Engineer: The target is a Sel1 repeat family protein from Amycolatopsis, possibly just one domain of it: MSGSLRWSWRKLRLISRWQVHRLRPGAEDGDLIDAFNLALALERLALDDQAEYWYRWVAETGDAEAACNLGLLLARTKRSNKALKVLGTAAKQGDSDAAFIAGEVCEETGDRVGAREWYELAARLGDADAAKWLKRNPPQDKKPATG

The starting design is an 81-residue minibinder: MVEELEKEVEELLEEVKKIASRSFYHIAYKYYLMVLKNGREAAKEALPGASEEEIEKEYEEILKAVIEELKEQLEEFKKKQ

Predicted structure:
């Protein structure tokens, strides 16, 4: 209840509607910066289908930042397999953020083997948080017989 | 003053960036950066015919809303540390 009544939240929602109106013409005219920012505003308004369209359009130009945002949106909307496909492509092209996020998606879905593999890639690409995760979670040869 | 508020937003963004989750960085942080860079123009377009003073006041309110949300987010991230 308090979050929905907060004046700052309502103000930012109003600004997001103004930003959508302002950015849509440029996005439709092909401006990639306007398209990405339009997607951010649409997602802020919980217009997920529209946000997804614009993130995908920008990501298909090879933009790794849009791929990260698209992957996060897909994961949040329970489409983790699709999220991993988008993130995996960006990660294999060298984007460490995409690799790290793919690891997080795997963790959330309980795929610990996949998570480790993605974090290993992220760490090789220079991601410090992935490197920390790997140090805190060393691989195990086997479980002790007595536990 | 608007300049003081803009500086406070920038400082809060740097603080949150240091401790925020990866998803916050890509979604919320980028959104707040957009509002900081385009908020005055958004206010101008939303208030046709408004004076420069009225537009500046609306932009000031936008910056205060960003500050409020960033402070809330910063406190939430600090609790998780």

Where do they meet?

Analyst: Binder helices 2 and 3 lie against a mostly helical site, running from the target's Trp7, Lys11 and Trp18, past Leu40 and Glu65, to Asp97 and Asp129. All structures and binding changes here are computed, not measured in a lab.

Engineer: The first trial is A65V, in helix 3. Does predicted binding drop?

Analyst: Yes, it drops sharply. Ala65 nestles among the target's Trp7, Ser8, Lys11 and Leu12. Valine keeps the others but loses Trp7, and binder Glu68 leaves target Ser8. The branched side chain is probably too bulky for this spot.

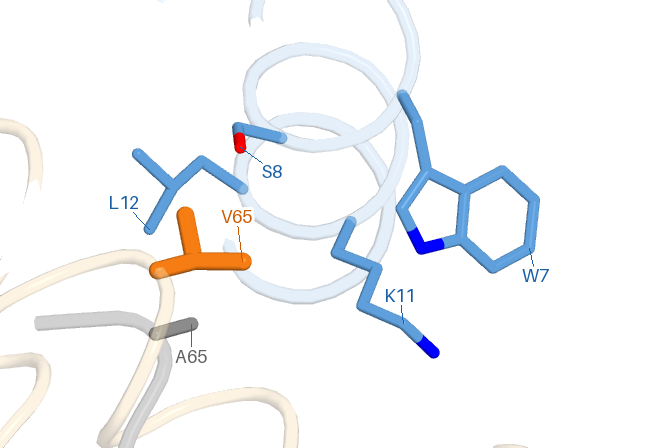
A65V beside the target's Trp7, Ser8, Lys11 and Leu12, with the old side chain gray, the new one orange and target residues blue. Only one of the repeated predictions is pictured each time, with dashes for its possible hydrogen bonds; the discussion ignores those that don't recur across predictions.

Engineer: I need something at least as good as the working design. Does V16I clear that bar?

Analyst: Yes, it is predicted to surpass it, and becomes the working design. Neither valine nor isoleucine at this helix 1 position makes steady contact with the target, so contacts don't explain the gain.

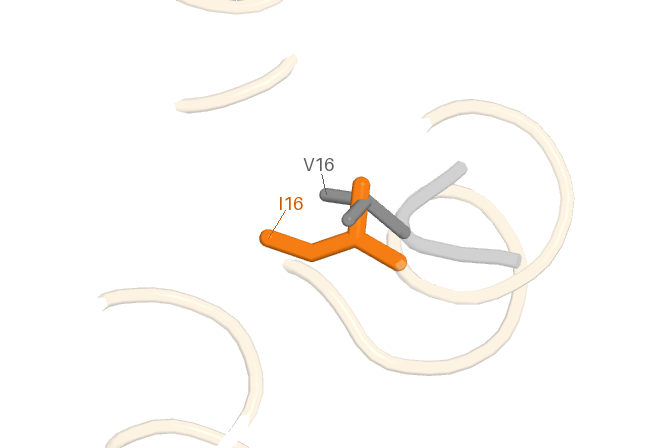
V16I, with no target residue close enough to draw.

Engineer: Is Y32H, in helix 2, likely to gain or lose affinity?

Analyst: Likely to lose it. Tyr32 hydrogen-bonds to target Arg44, whereas the shorter histidine only grazes Arg44 and Leu12. Binder Glu69 picks up a salt bridge to Arg44, apparently without making up the difference. We keep tyrosine.

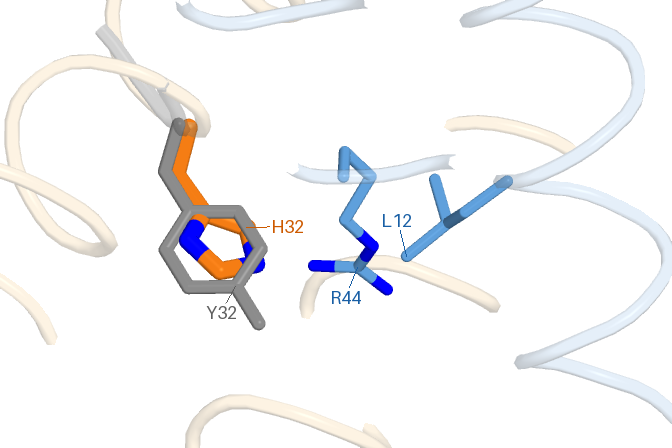
Y32H near the target's Leu12 and Arg44.

Engineer: Judge A65S. Does binding fall?

Analyst: Yes, the predicted fall is steep. Serine touches only target Ser8, giving up alanine's contacts with Trp7, Lys11 and Leu12. Taken with valine, this suggests a snug site that wants something both small and nonpolar.

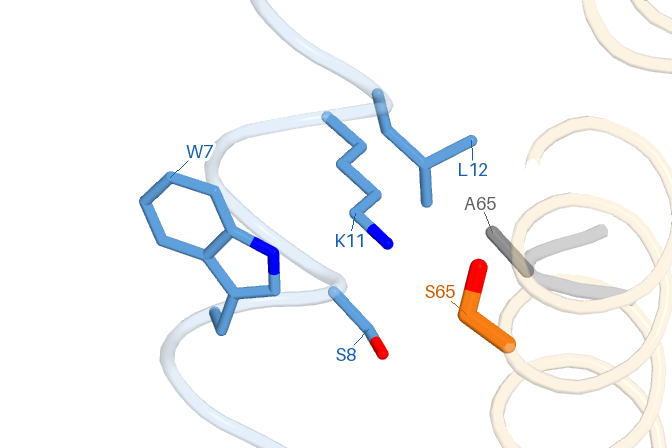
A65S among the target's Trp7, Ser8, Lys11 and Leu12.

Engineer: Does I27T, in helix 2, at least match the working design?

Analyst: Yes, it beats it in the predictions and is carried forward. Ile27 rests against the target's Glu43 and Leu72, while threonine only brushes Leu40, Glu43 and Asn69. Binder Tyr31 gains a hydrogen bond to the backbone of target Ser16, so a smaller neighbor may let it settle better. Tyr32 loses its bond to target Arg44, so that bond is apparently dispensable.

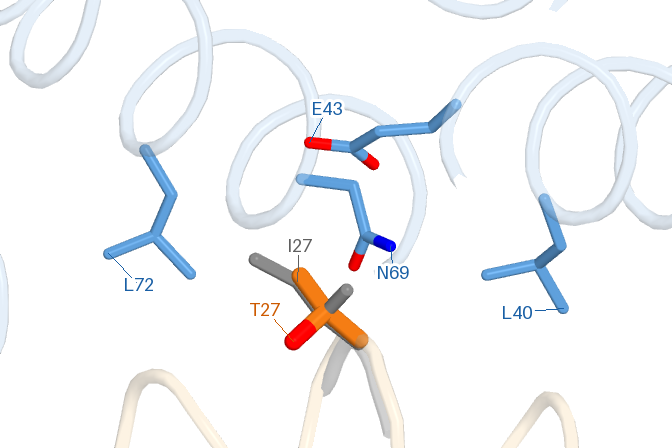
I27T near the target's Leu40, Glu43, Asn69 and Leu72.

Engineer: Which way does affinity go with E45D?

Analyst: Probably down. Glu45, in helix 2, lies against target Arg22. Aspartate forms a salt bridge with that arginine and touches target Trp18, but binder Tyr31 loses its contacts with the target's Leu40, Ala41 and Ser16 backbone. The shorter side chain may shift how the helix sits. Glutamate stays.

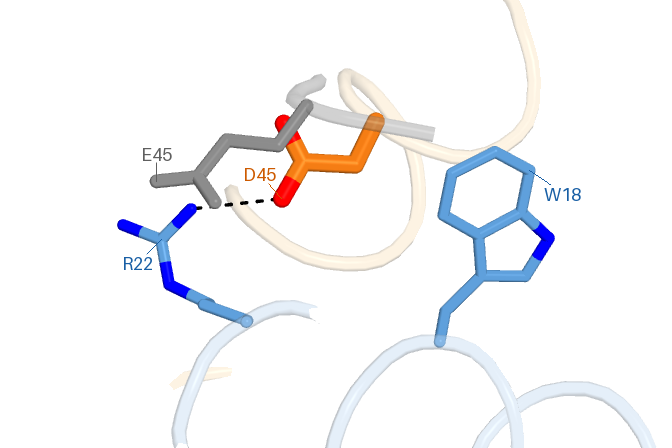
E45D beside the target's Trp18 and Arg22.

Engineer: Does the next helix 2 mutation, A46M, weaken binding?

Analyst: No, predicted binding holds steady. Alanine touches target Trp18, and methionine reaches Ile15 as well. That added hydrophobic contact may be offset by binder Tyr31 slipping from the target's Leu40 and Ala41. The working design keeps alanine.

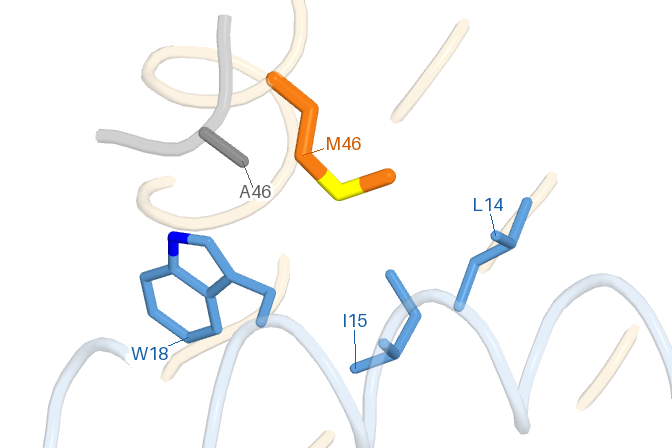
A46M near the target's Leu14, Ile15 and Trp18.

Engineer: Is E45R at least as good as the working design?

Analyst: No, it is predicted to fall far short. Glutamate's contact with target Arg22 disappears, and the new arginine finds no steady partner. Repulsion between the positive charges is a plausible cause. Given the aspartate result, both charge and reach seem to matter here.

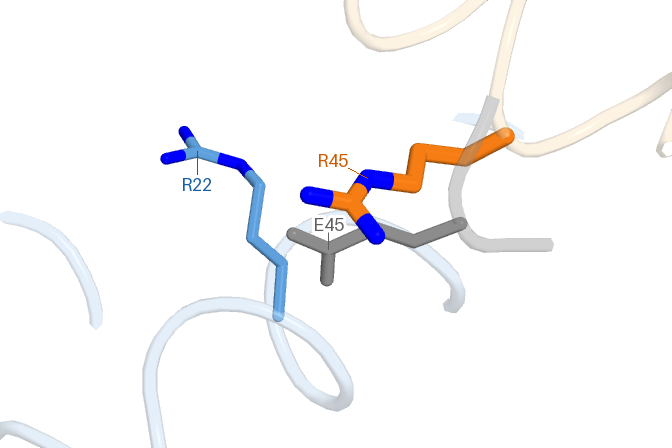
E45R beside the target's Arg22.

Engineer: Assess Y25R and M34L together, both in helix 2. Gain or loss?

Analyst: A likely gain in affinity, and both enter the working design. Tyr25 has no steady target contact, whereas arginine forms a salt bridge with target Asp129. Leu34 sits against the target's Gln19 and Asn37, as methionine does. The mutations arrive together, so neither can take the credit alone.

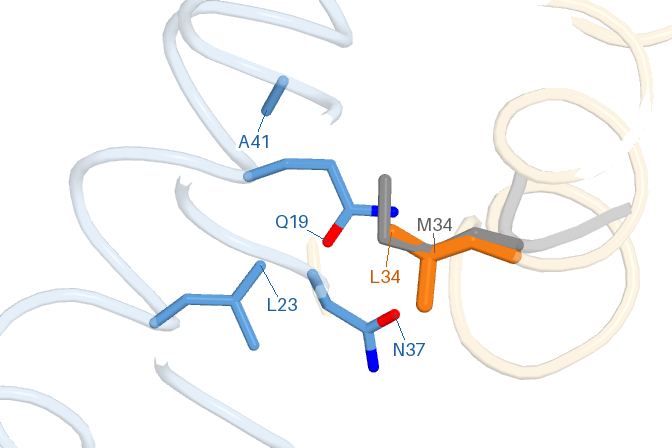
M34L near the target's Gln19, Leu23, Asn37 and Ala41.

Engineer: Does binding drop with K30T?

Analyst: Yes, heavily, by the prediction. Lys30, in helix 2, lays its chain along the target's Phe36 and Leu40 and forms a salt bridge with Glu65. Threonine keeps only Leu40, and neighboring binder Tyr31 loses contacts too. Lysine's length and charge probably both help, and it stays.

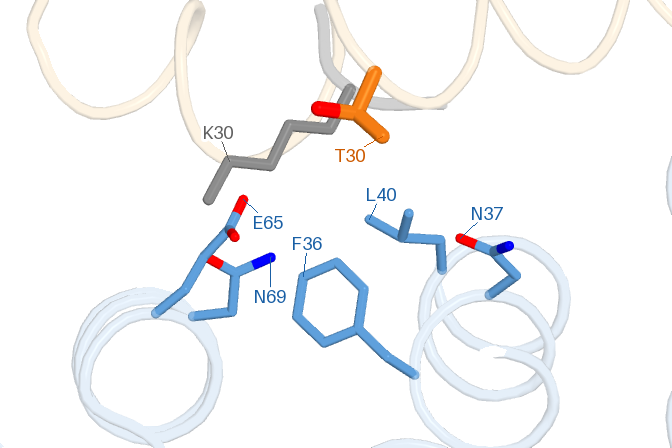
K30T near the target's Phe36, Asn37, Leu40, Glu65 and Asn69.

Engineer: Does R22A, on binder helix 2, clear the bar?

Analyst: Yes, it is predicted to match the working design, though it doesn't replace it. Binder Arg22 forms salt bridges with the target's Asp97, Asp127 and Asp129, and touches Phe100 and Ile101. Alanine keeps only the hydrophobic contacts, while binder His26 gains a hydrogen bond to Asp97. Those bridges may be worth less than they look, or binder Arg25 may cover for them.

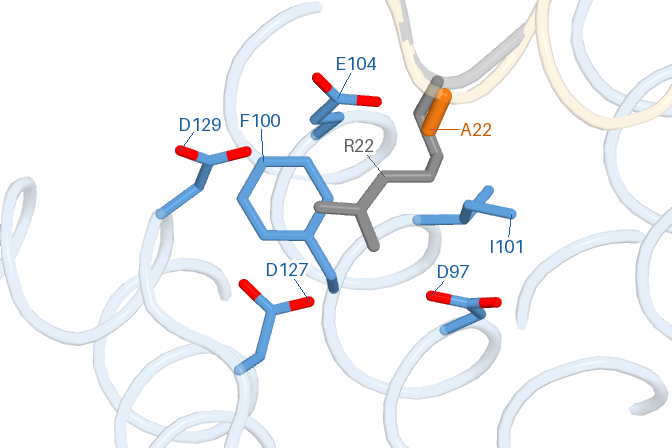
R22A near the target's Asp97, Phe100, Ile101, Asp127 and Asp129.

Engineer: Would R25K gain or lose affinity?

Analyst: Likely neither, so arginine stays. Lysine keeps the charge but loses the salt bridge to target Asp129. That bridge therefore seems unnecessary, at least while binder Arg22 is present, and is a doubtful explanation for the paired mutations' gain.

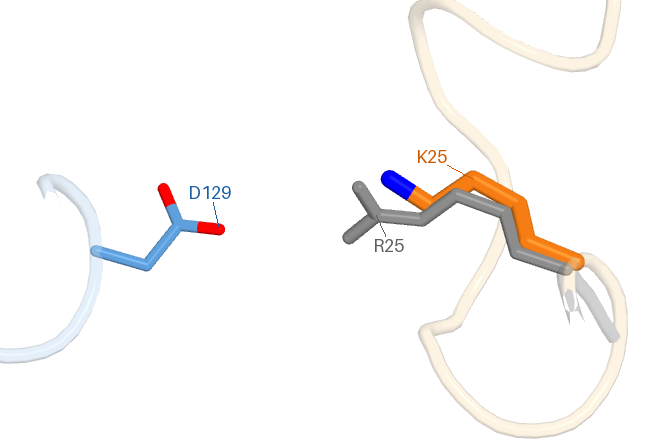
R25K near the target's Asp129.

Engineer: Judge E61D, in helix 3. Does binding suffer?

Analyst: No, it stays level in the predictions. Glutamate touches target Lys11, and aspartate touches both Lys11 and Trp7. Either acid seems to suit a place beside that lysine, and the working design is unchanged.

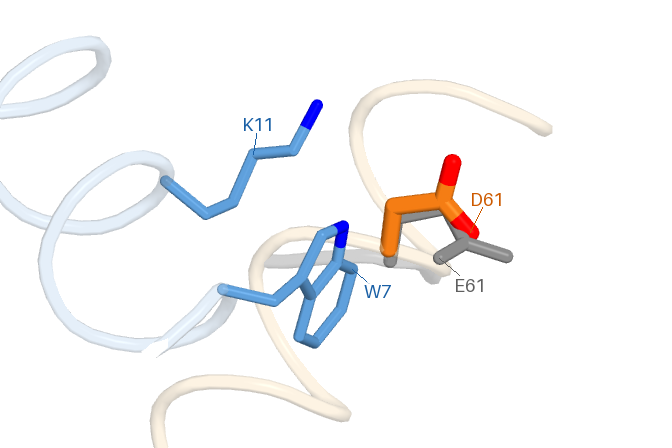
E61D beside the target's Trp7 and Lys11.

Engineer: Can E41H, in helix 2, keep up with the working design?

Analyst: No, its predicted binding falls short. Glu41 only skims target Arg22, while histidine leans on target Trp18. Meanwhile binder Tyr31 loses the target's Leu40 and Ala41, and its backbone bond switches from Ser16 to Leu12. A46M shows similar losses at no net cost, so they may not be the whole explanation.

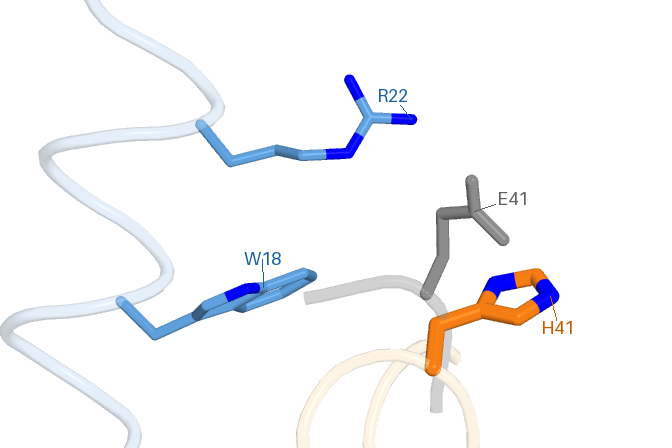
E41H near the target's Trp18 and Arg22.

Engineer: What is the outlook for Y31A, in helix 2?

Analyst: Likely a large loss of affinity. Tyr31 hydrogen-bonds to both the side chain and backbone of target Ser16, and fits against Leu40, Ala41 and Arg44. Alanine retains just a glancing contact with Arg44. Tyrosine appears to anchor the helix, filling space with its ring while offering a polar tip.

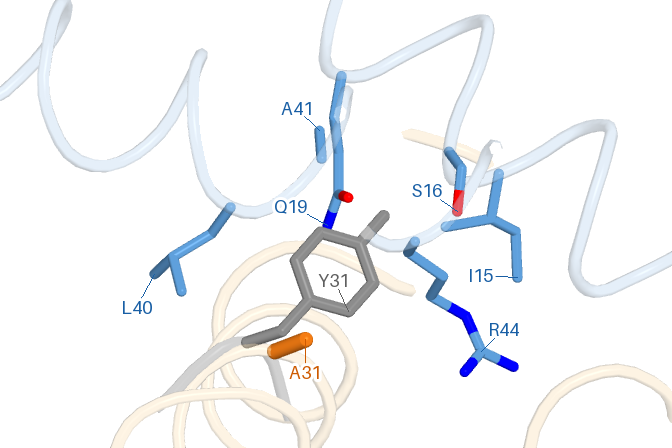
Y31A near the target's Ser16, Leu40, Ala41 and Arg44.

Engineer: Do K30V and A43V together, both in helix 2, lower binding?

Analyst: Yes, the computed drop is large. Val30 keeps target Leu40 but loses Phe36 and the salt bridge to Glu65. Val43 loses alanine's contact with target Trp18. The resemblance to K30T suggests that removing lysine could be enough, but this trial can't separate the mutations.

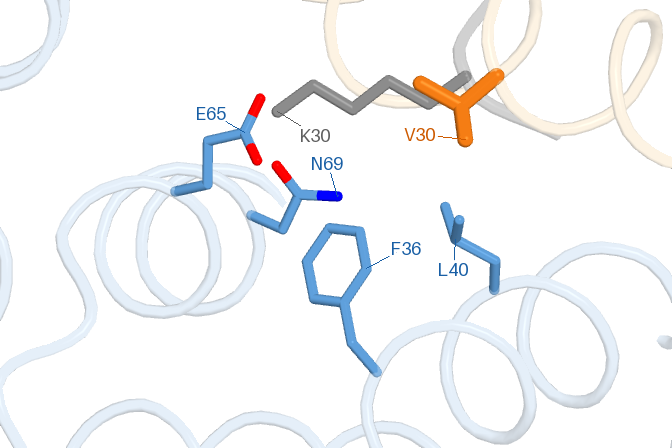
K30V near the target's Phe36, Leu40, Glu65 and Asn69.

Engineer: Does E58K, in helix 3, meet the bar?

Analyst: Yes, it is predicted to match the working design, which stays as it is. Glu58 forms a salt bridge with target Lys11 and touches Trp18. Lysine loses both and puts a like charge near Lys11. However, binder Glu61 then forms its own bridge to Lys11, which may compensate.

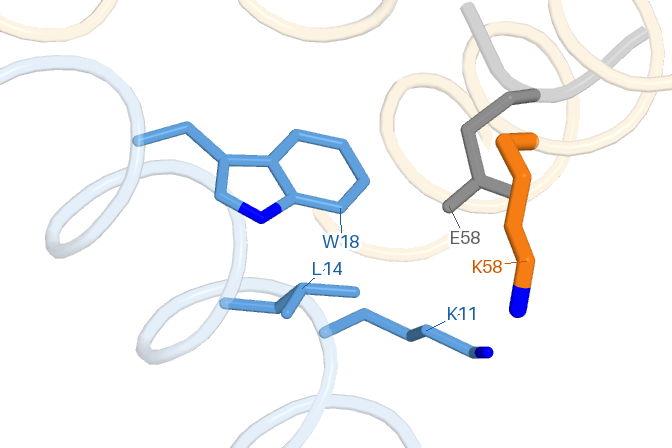
E58K near the target's Lys11, Leu14 and Trp18.

Engineer: Which design is best overall?

Analyst: The one carrying V16I, Y25R, I27T and M34L, with a confidently modelled interface and far better predicted binding than the start: MVEELEKEVEELLEEIKKIASRSFRHTAYKYYLLVLKNGREAAKEALPGASEEEIEKEYEEILKAVIEELKEQLEEFKKKQ

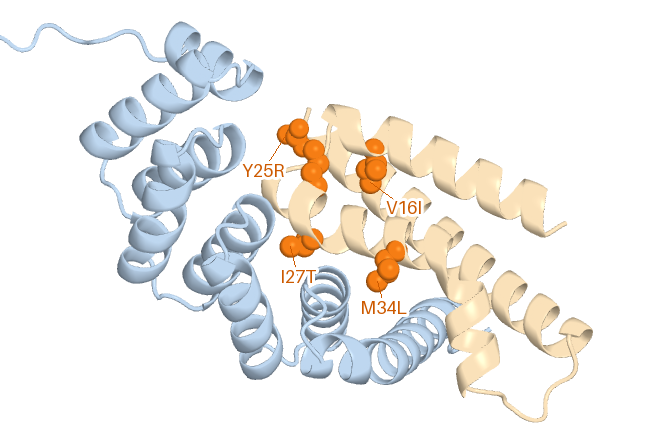
The final complex, with the target pale blue, the binder pale orange and side chains that differ from the start as orange spheres.

Engineer: So what does this target want from a binder?

Analyst: The predictions favor a tyrosine at binder position 31, reaching the target's Ser16 and Leu40, and a long, positive lysine at 30, running past Phe36 to Glu65. They favor a small, nonpolar alanine at 65, against the target's Trp7 and Leu12, and a glutamate at 45, facing target Arg22.

They also prefer threonine to isoleucine at binder position 27, isoleucine to valine at 16, and Arg25 with Leu34 as a pair. The binder's salt bridges from positions 22, 25 and 58 each appear expendable when removed singly, and 46 and 61 tolerate the changes tried.

The mutations they disfavor are short side chains at binder positions 30 and 31, added bulk or polarity at 65, a shorter acid or positive charge at 45, and histidine at 32 or 41. Extra contact with target Trp18 is no assurance of better predicted binding.